# Supplementary Note: Mutational analysis of a nanobody interface on an EthD family reductase

A tryptophan near the end of a helix is the most distinctive feature of this site. It offers a broad aromatic surface beside a leucine, with lysines close by. The target is an EthD family reductase from Candidatus Bathyarchaeota, and the binder is a nanobody.

Target sequence: MPTVFVLSKLRPGVDPKKYEKWVQEYDYPTSKKLKSIIHYRAYKVKGALEGEPEYSYIEHIYVTDIEEYKKDLSTSVAKELLKQWSSFIGEAKVLFTEVIE

Starting nanobody sequence: QVQLQESGGGLVQPGGSLRLSCAASGFTVDDYTMGWFRQAPGKEREFVAASLLNDVLRNYADSVKGRFTISTDNAKNTVYLQMNSLNSGDTAVYYCAAAPDFLLFYSSEKDYDYWGQGTQVTVSS

Predicted starting complex, target first:
Amino acid sequence: MPTVFVLSKLRPGVDPKKYEKWVQEYDYPTSKKLKSIIHYRAYKVKGALEGEPEYSYIEHIYVTDIEEYKKDLSTSVAKELLKQWSSFIGEAKVLFTEVIE
Amino acid sequence: QVQLQESGGGLVQPGGSLRLSCAASGFTVDDYTMGWFRQAPGKEREFVAASLLNDVLRNYADSVKGRFTISTDNAKNTVYLQMNSLNSGDTAVYYCAAAPDFLLFYSSEKDYDYWGQGTQVTVSS
């Protein structure tokens, strides 16, 4: 199953509660409109084994196909979603993965 | 009308630093994918760095990772390339480029719509 992981952290000064409310109220419902997304959940990082965690959030996205996911990112729905997301998120890494069976 | 104007190039000693600027007009940089490319004499133009989604995603060519940083100042509508630990292989004309959307293939020069005129960076031996 092709899987996308997004590691992210907030812009300085952004209230985590406001971001997490936006995730629940806008991000989740809007992401369901994207045909390539089978399942999506965001996770709040609570800590690291050692030191401070580098990222505050991890998104776990199961997709039908990586190329179909990339096509979805060009839709008007996704562009608006990403614009709003970028008002909260100041840095991210996007990883395309494949399960090791 | 869209314009990109680079500045900040010059002559620098190996190990030195430079900061390139790209002033944009006709659009807001926070709505665009912004990229830096470079071309050494006799070589093809190559990708250096890109900022997607107003610095949310910053990507670099392997040859510059850890030494170069792309960043955006929305108030000045300007994109920067901070270049540290410069060496002779960094000698090139540096170009700023822009595309109006999230650009998945940010390292492909063909996908960028707008280009600056370039600024020369020369690392003296």

Residues are numbered sequentially along each chain, not by an antibody scheme. Structures and binding outcomes alike are computed estimates; none has been measured.

The tryptophan is target Trp85. Its helix also presents Lys79, Leu82, Lys83 and Ser86. A second helix contributes Tyr69, Lys70 and Leu73, and a neighboring strand runs from Gly90 to Phe96. In the starting model, binder CDR2 residues Leu53 and Val56 pack against Trp85, while Leu57 covers target Ala92 and Val94. Binder Asp31 (CDR1) and Asp101 (CDR3) form salt bridges with target Lys83 and Lys79. This nanobody is the first template; a variant replaces it only when its predicted binding is better.

## p.Leu57Pro/p.Asp101Asn

This variant is predicted to be strongly harmful, so the template stays. In the template, CDR2 Leu57 packs on target Ala92 and Val94, and CDR3 Asp101 pairs with target Lys79. The variant yields no reliable placement, leaving its new contacts unknown. Proline's rigid ring may disturb CDR2, but the loss of charge at 101 could also contribute.

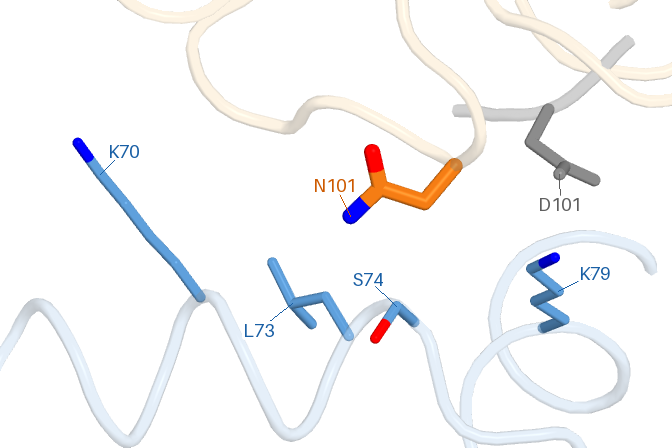
Close-up of p.Asp101Asn near target Lys70, Leu73, Ser74 and Lys79, with the old side chain gray, the new one orange and the target residues blue. The close-ups each come from a single predicted structure, whose polar contacts are dashed; the text goes by what most predictions agree on, which may be fewer bonds.

## p.Val56Asn/p.Asp101Glu

Predicted binding is greatly reduced, and the template is retained. Val56, in CDR2, packs on target Trp85, Ser86, Ile89, Glu91 and Ala92, and its backbone bonds to that of Ala92. Asn56 probably suits this largely nonpolar contact less well. Glu101 keeps the negative charge on a longer side chain. Without a dependable pose, the two effects cannot be separated.

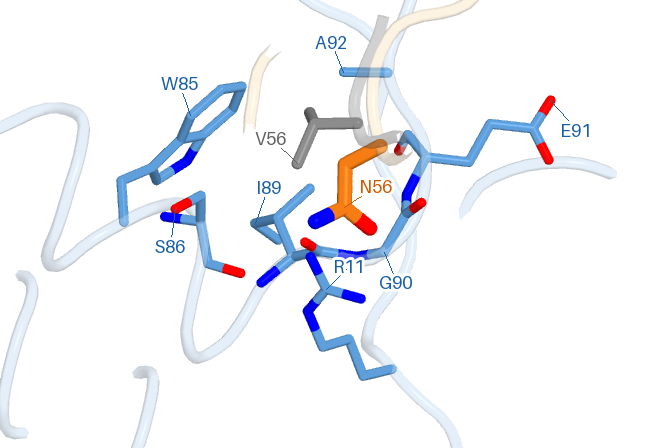
Close-up of p.Val56Asn laid onto the template's pose, with target Trp85, Ile89, Glu91 and Ala92 among the residues drawn.

## p.Leu52Asn/p.Leu53Ile

In silico, this variant outperforms the template and replaces it. Both mutations are in CDR2. Ile53 keeps Leu53's packing on target Leu82 and Trp85, while residue 52 has no steady target contact before or after. Elsewhere, binder Asn54 gains a hydrogen bond to target Ser86, Phe102 reaches Lys79 and Leu104 reaches Phe96. A branched side chain at 53 may fit well here, though Asn52 could share the benefit.

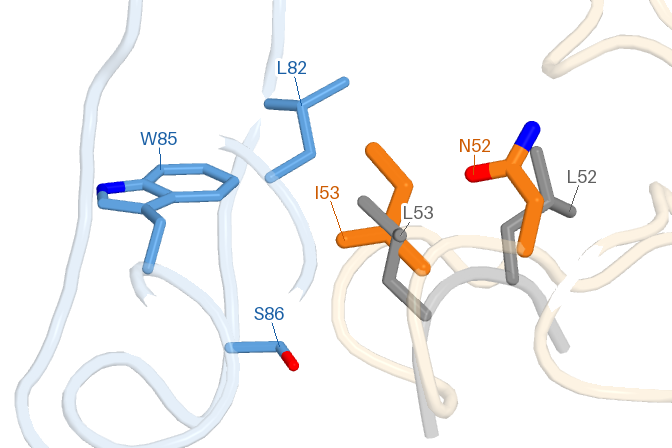
Close-up of p.Leu53Ile and p.Leu52Asn near target Leu82, Trp85 and Ser86.

## p.Asp30Glu/p.Asp31Gln

The calculation disfavors this pair, and the template does not change. Both residues lie in CDR1. Asp30 only grazes target Lys83, whereas Asp31 forms a salt bridge with it. Neither Glu30 nor Gln31 retains a steady contact. Glutamine's lack of charge plausibly explains the lost salt bridge, although the longer Glu30 may also matter.

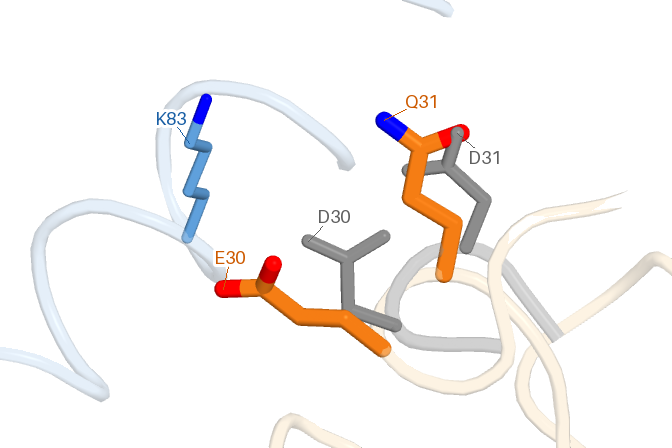
Close-up of p.Asp31Gln and p.Asp30Glu near target Lys83.

## p.Asp101Asn/p.Tyr106Trp

Predicted binding is improved, and this variant becomes the template. Both mutations are in CDR3. Asp101 now starts from a hydrogen bond to target Ser74; Asn101 keeps that bond and also packs on Ser74. Asparagine's neutral, polar side chain seems compatible with serine. Residue 106 touches nothing steadily in either form. In CDR1, Asp30 gains packing on target Lys83, and Asp31 gains a backbone hydrogen bond to Lys79. The gain belongs to the pair, not demonstrably to Asn101.

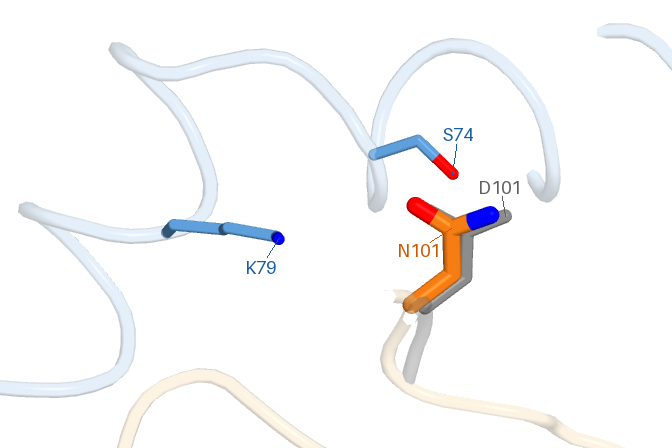
Close-up of p.Asp101Asn near target Ser74 and Lys79.

## p.Asp30Pro/p.Leu104Met

This variant underperforms in silico and is not carried forward. CDR1 Pro30 loses Asp30's contact with target Lys83, and neighboring Asp31 loses its links to Lys79 and Lys83. In CDR3, Leu104 packs on target Tyr69, Lys70, Leu73 and Phe96, but Met104 keeps only Phe96. The flexible methionine may fill this surface less well; proline's effect on CDR1 is an equally open explanation.

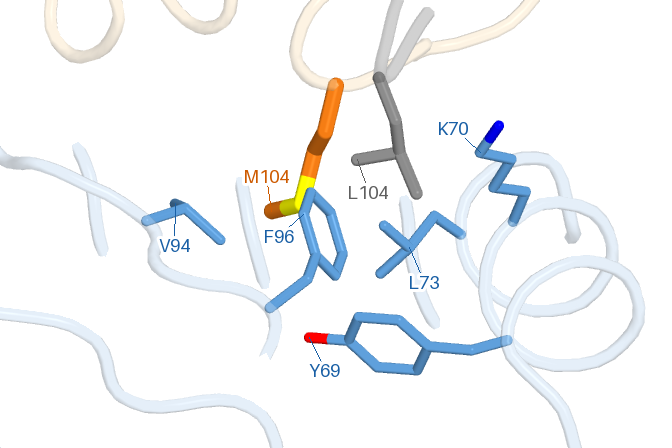
Close-up of p.Leu104Met near target Tyr69, Lys70, Leu73, Val94 and Phe96.

## p.Asp30Tyr/p.Val56Tyr

A large loss of predicted binding leaves the template in place. Asp30 had packed on target Lys83, and Val56 on Trp85 and the stretch from Ser86 to Ala92. The model finds no trustworthy arrangement for the variant. Tyrosine is much bulkier than valine and may not fit at 56, but the result says little about Tyr30 alone.

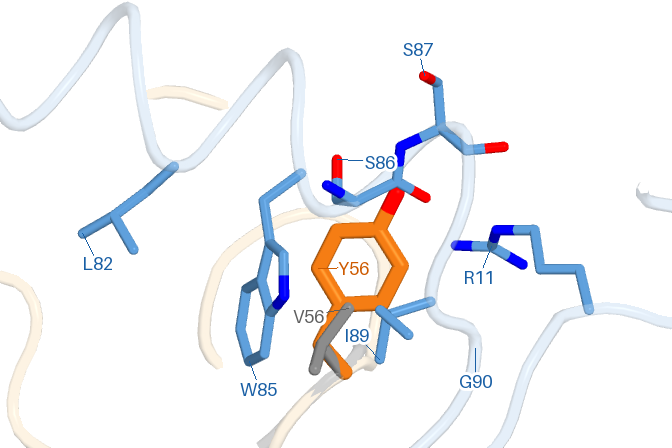
Close-up of p.Val56Tyr laid onto the template's pose, with target Leu82, Trp85, Ser86 and Ile89 among the residues drawn.

## p.Asn101Ser/p.Trp106Tyr

The pair is predicted to be harmful, and the template persists. In CDR3, Asn101 bonds to and packs on target Ser74; Ser101 makes only marginal contact with Ser74 and Lys79. Serine's shorter side chain probably reaches less well. Residue 106 again has no steady contact, so its contribution is unclear. The CDR1 contacts from Asp30 to Lys83 and from Asp31's backbone to Lys79 also disappear.

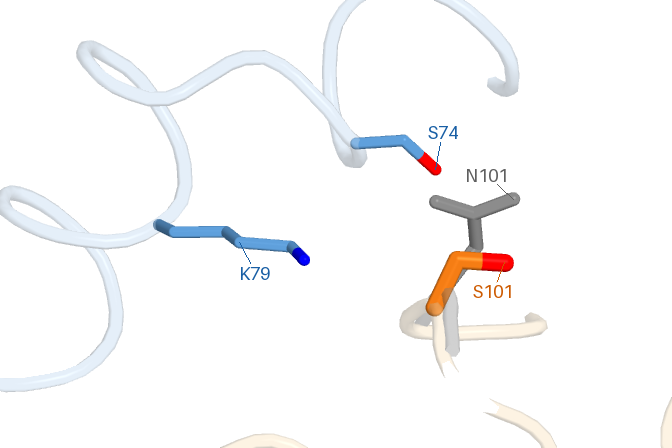
Close-up of p.Asn101Ser near target Ser74 and Lys79.

## p.Ile53Leu/p.Phe105Arg

Here the calculation predicts a severe loss, and the template is kept. CDR2 Leu53 preserves Ile53's packing on target Leu82 and Trp85. In CDR3, Phe105 leaves target Lys70 and Phe96 when it becomes arginine. A positive charge is probably unwelcome beside Lys70, where an aromatic side chain had packed. Binder Asn54 also loses its bond to target Ser86. Leu53 is not cleared of blame, but its direct contacts offer no explanation.

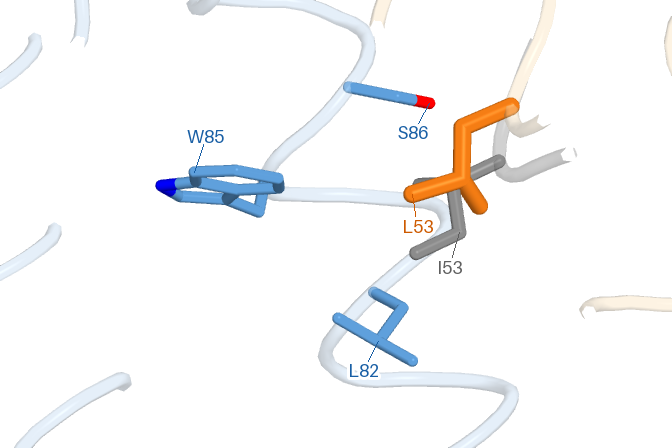
Close-up of p.Ile53Leu near target Leu82, Trp85 and Ser86.

## p.Asn54His/p.Val56Pro

Predicted binding falls sharply, so the template stands. In CDR2, Asn54 uses its backbone to bond with target Arg11 and also contacts Ser86, while Val56 joins its packing to a backbone bond with Ala92. No firm pose emerges for the variant. Proline's constrained backbone is a plausible liability at 56, although His54 may contribute.

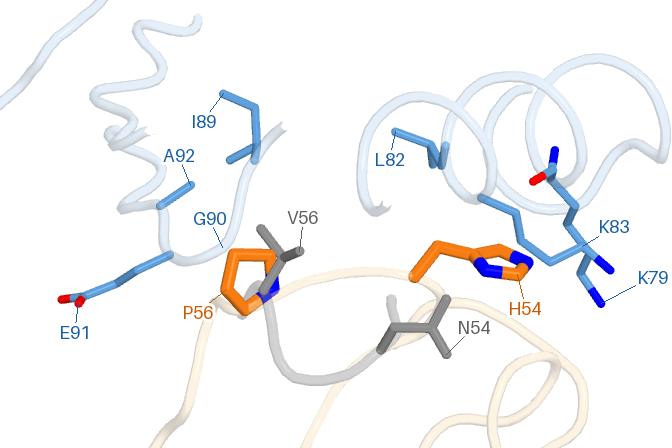
Close-up of p.Val56Pro and p.Asn54His laid onto the template's pose, with target Leu82, Lys83, Ile89 and Ala92 among the residues drawn.

## p.Asp30Phe/p.Asp111Glu

The calculation favors this variant, which becomes the template. CDR1 Phe30 packs on both target Leu82 and Lys83, whereas Asp30 reached only Lys83. Its larger nonpolar surface plausibly suits Leu82. Binder Asp31 loses its salt bridge with Lys83 but packs on Lys79; Val56 adds Gly90 and Leu103 adds Tyr69. CDR3 residue 111 has no steady target contact in either form, though Glu111 cannot be excluded as a contributor.

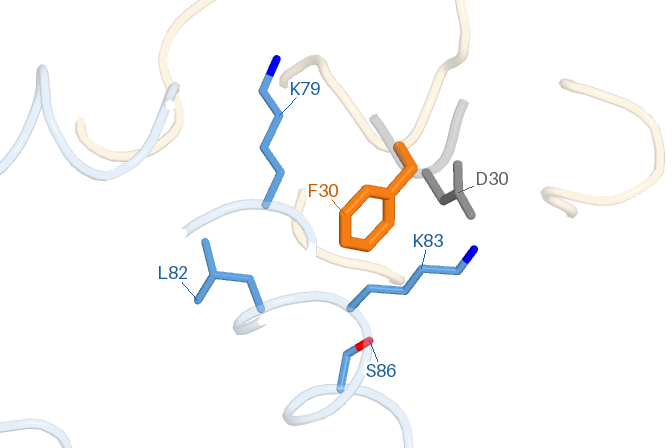
Close-up of p.Asp30Phe near target Lys79, Leu82, Lys83 and Ser86.

## p.Phe30Leu/p.Leu57Val

Predicted binding is reduced, and the template remains. Leu30 keeps Phe30's packing on target Lys83 but loses Leu82. In CDR2, Val57 barely reaches target Ala92 and Val94, which Leu57 covers. Both replacements are smaller, and reduced nonpolar coverage may explain the result. The variant does not show which position matters more.

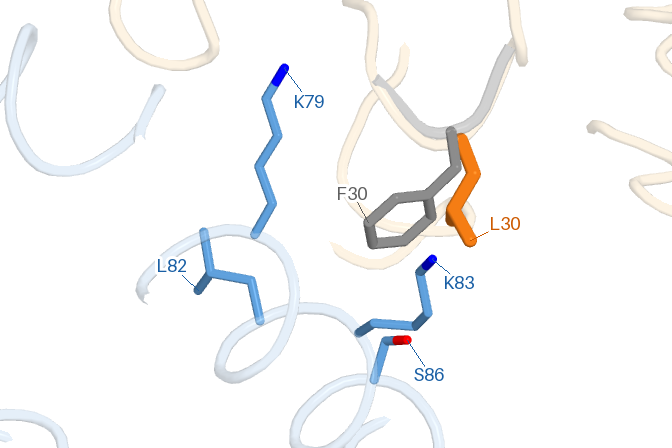
Close-up of p.Phe30Leu near target Lys79, Leu82, Lys83 and Ser86.

## p.Val56Leu/p.Pro100Glu

This variant is strongly disfavored by the calculation, and the template is unchanged. Leu56 retains Val56's packing on target Trp85 and residues Ser86 to Ala92. Nearby, however, Phe30 loses Leu82, Ile53 loses Trp85 and Asn54 loses its backbone bond to Arg11. Leucine's extra bulk may displace these neighbors. CDR3 Glu100 makes only slight contact with Ser74 and Lys79, and its part in the loss is unresolved.

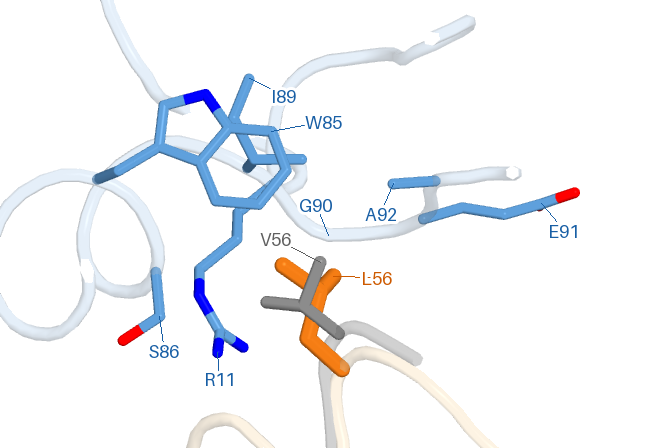
Close-up of p.Val56Leu, with target Arg11, Trp85, Ile89 and Ala92 among the residues drawn.

## p.Phe30Asp/p.Phe102Tyr

The variant is predicted to be harmful; the template is retained. CDR1 Asp30 barely meets target Lys83 and loses Phe30's packing on Leu82. Asp31 regains its salt bridge with Lys83, yet this does not rescue the prediction. In CDR3, Tyr102 keeps Leu82 and adds Lys79. Loss of nonpolar surface at 30 is a plausible cause, but Tyr102 may also contribute.

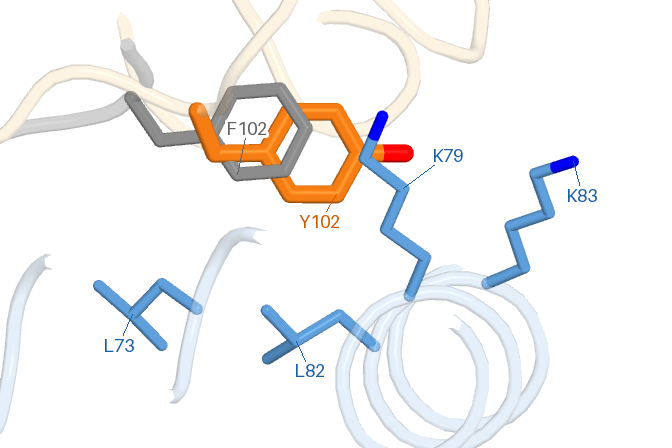
Close-up of p.Phe102Tyr near target Leu73, Lys79, Leu82 and Lys83.

## p.Asn54Pro/p.Leu103Phe

A steep drop in predicted binding rules this variant out as the next template. CDR2 Pro54 loses Asn54's backbone bond to target Arg11 and only brushes that residue. CDR3 Phe103 preserves Leu103's packing on Tyr69, Lys70, Leu73, Val94 and Phe96. Proline's altered backbone may explain the lost bond; the contacts alone do not reveal whether Phe103 introduces strain.

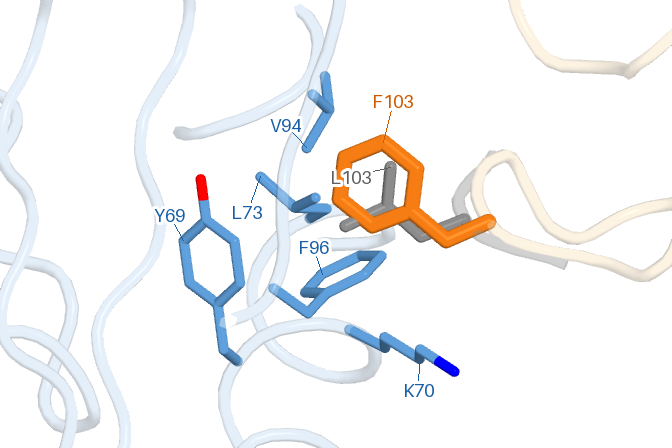
Close-up of p.Leu103Phe near target Tyr69, Lys70, Leu73, Val94 and Phe96.

## p.Asp31Pro/p.Phe102Leu

Predicted binding is much poorer, and the template is not replaced. Asp31 in CDR1 packs on target Lys79, while Phe102 in CDR3 packs on Leu82. The variant has no dependable pose. Rigid proline may disrupt CDR1, and leucine lacks phenylalanine's aromatic ring, but their effects remain entangled.

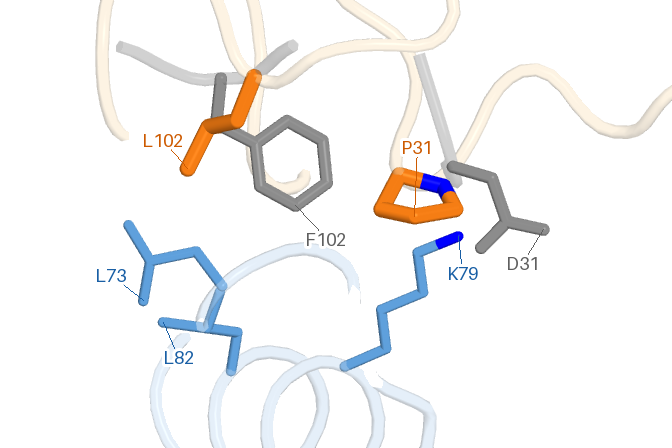
Close-up of p.Phe102Leu and p.Asp31Pro laid onto the template's pose, with target Leu73, Lys79 and Leu82.

## The best predicted design

The p.Asp30Phe/p.Asp111Glu variant is the overall best. It also carries Asn52, Ile53, Asn101 and Trp106, and its predicted binding is far better than that of the starting nanobody.

Final nanobody sequence: QVQLQESGGGLVQPGGSLRLSCAASGFTVFDYTMGWFRQAPGKEREFVAASNINDVLRNYADSVKGRFTISTDNAKNTVYLQMNSLNSGDTAVYYCAAAPNFLLFWSSEKEYDYWGQGTQVTVSS

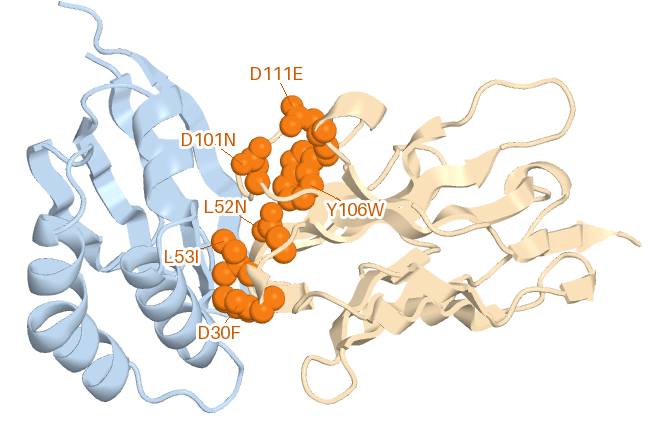
The whole final complex, with the target pale blue, the binder pale orange and the side chains that differ from the start shown as orange spheres.

## What this target wants from a binder

The predictions favor a nonpolar CDR2 core. Valine at 56 is the best supported choice: asparagine, tyrosine, proline and leucine all appear in strongly disfavored variants, though always with a second mutation. Isoleucine at 53 suits Leu82 and Trp85, and leucine at 57 covers Ala92 and Val94 better than valine. Asn54 is worth keeping for its backbone bond to Arg11.

In CDR1, phenylalanine at 30 is favored for its reach across Leu82 and Lys83. Salt bridges to the lysines appear useful but not essential: the best design lacks the one from Asp31 to Lys83, and regaining it alongside Asp30 and Tyr102 does not help.

In CDR3, leucine at 103 covers the surface from Tyr69 to Phe96, and phenylalanine at 102 meets Leu82. Asn101 is compatible with improved predictions, but its own benefit is not isolated.

The main cautions are proline in the contacting loops, polar or bulkier replacements at 56, and positive charge near Lys70. Because mutations were paired throughout, these are preferences to test singly, not settled rules.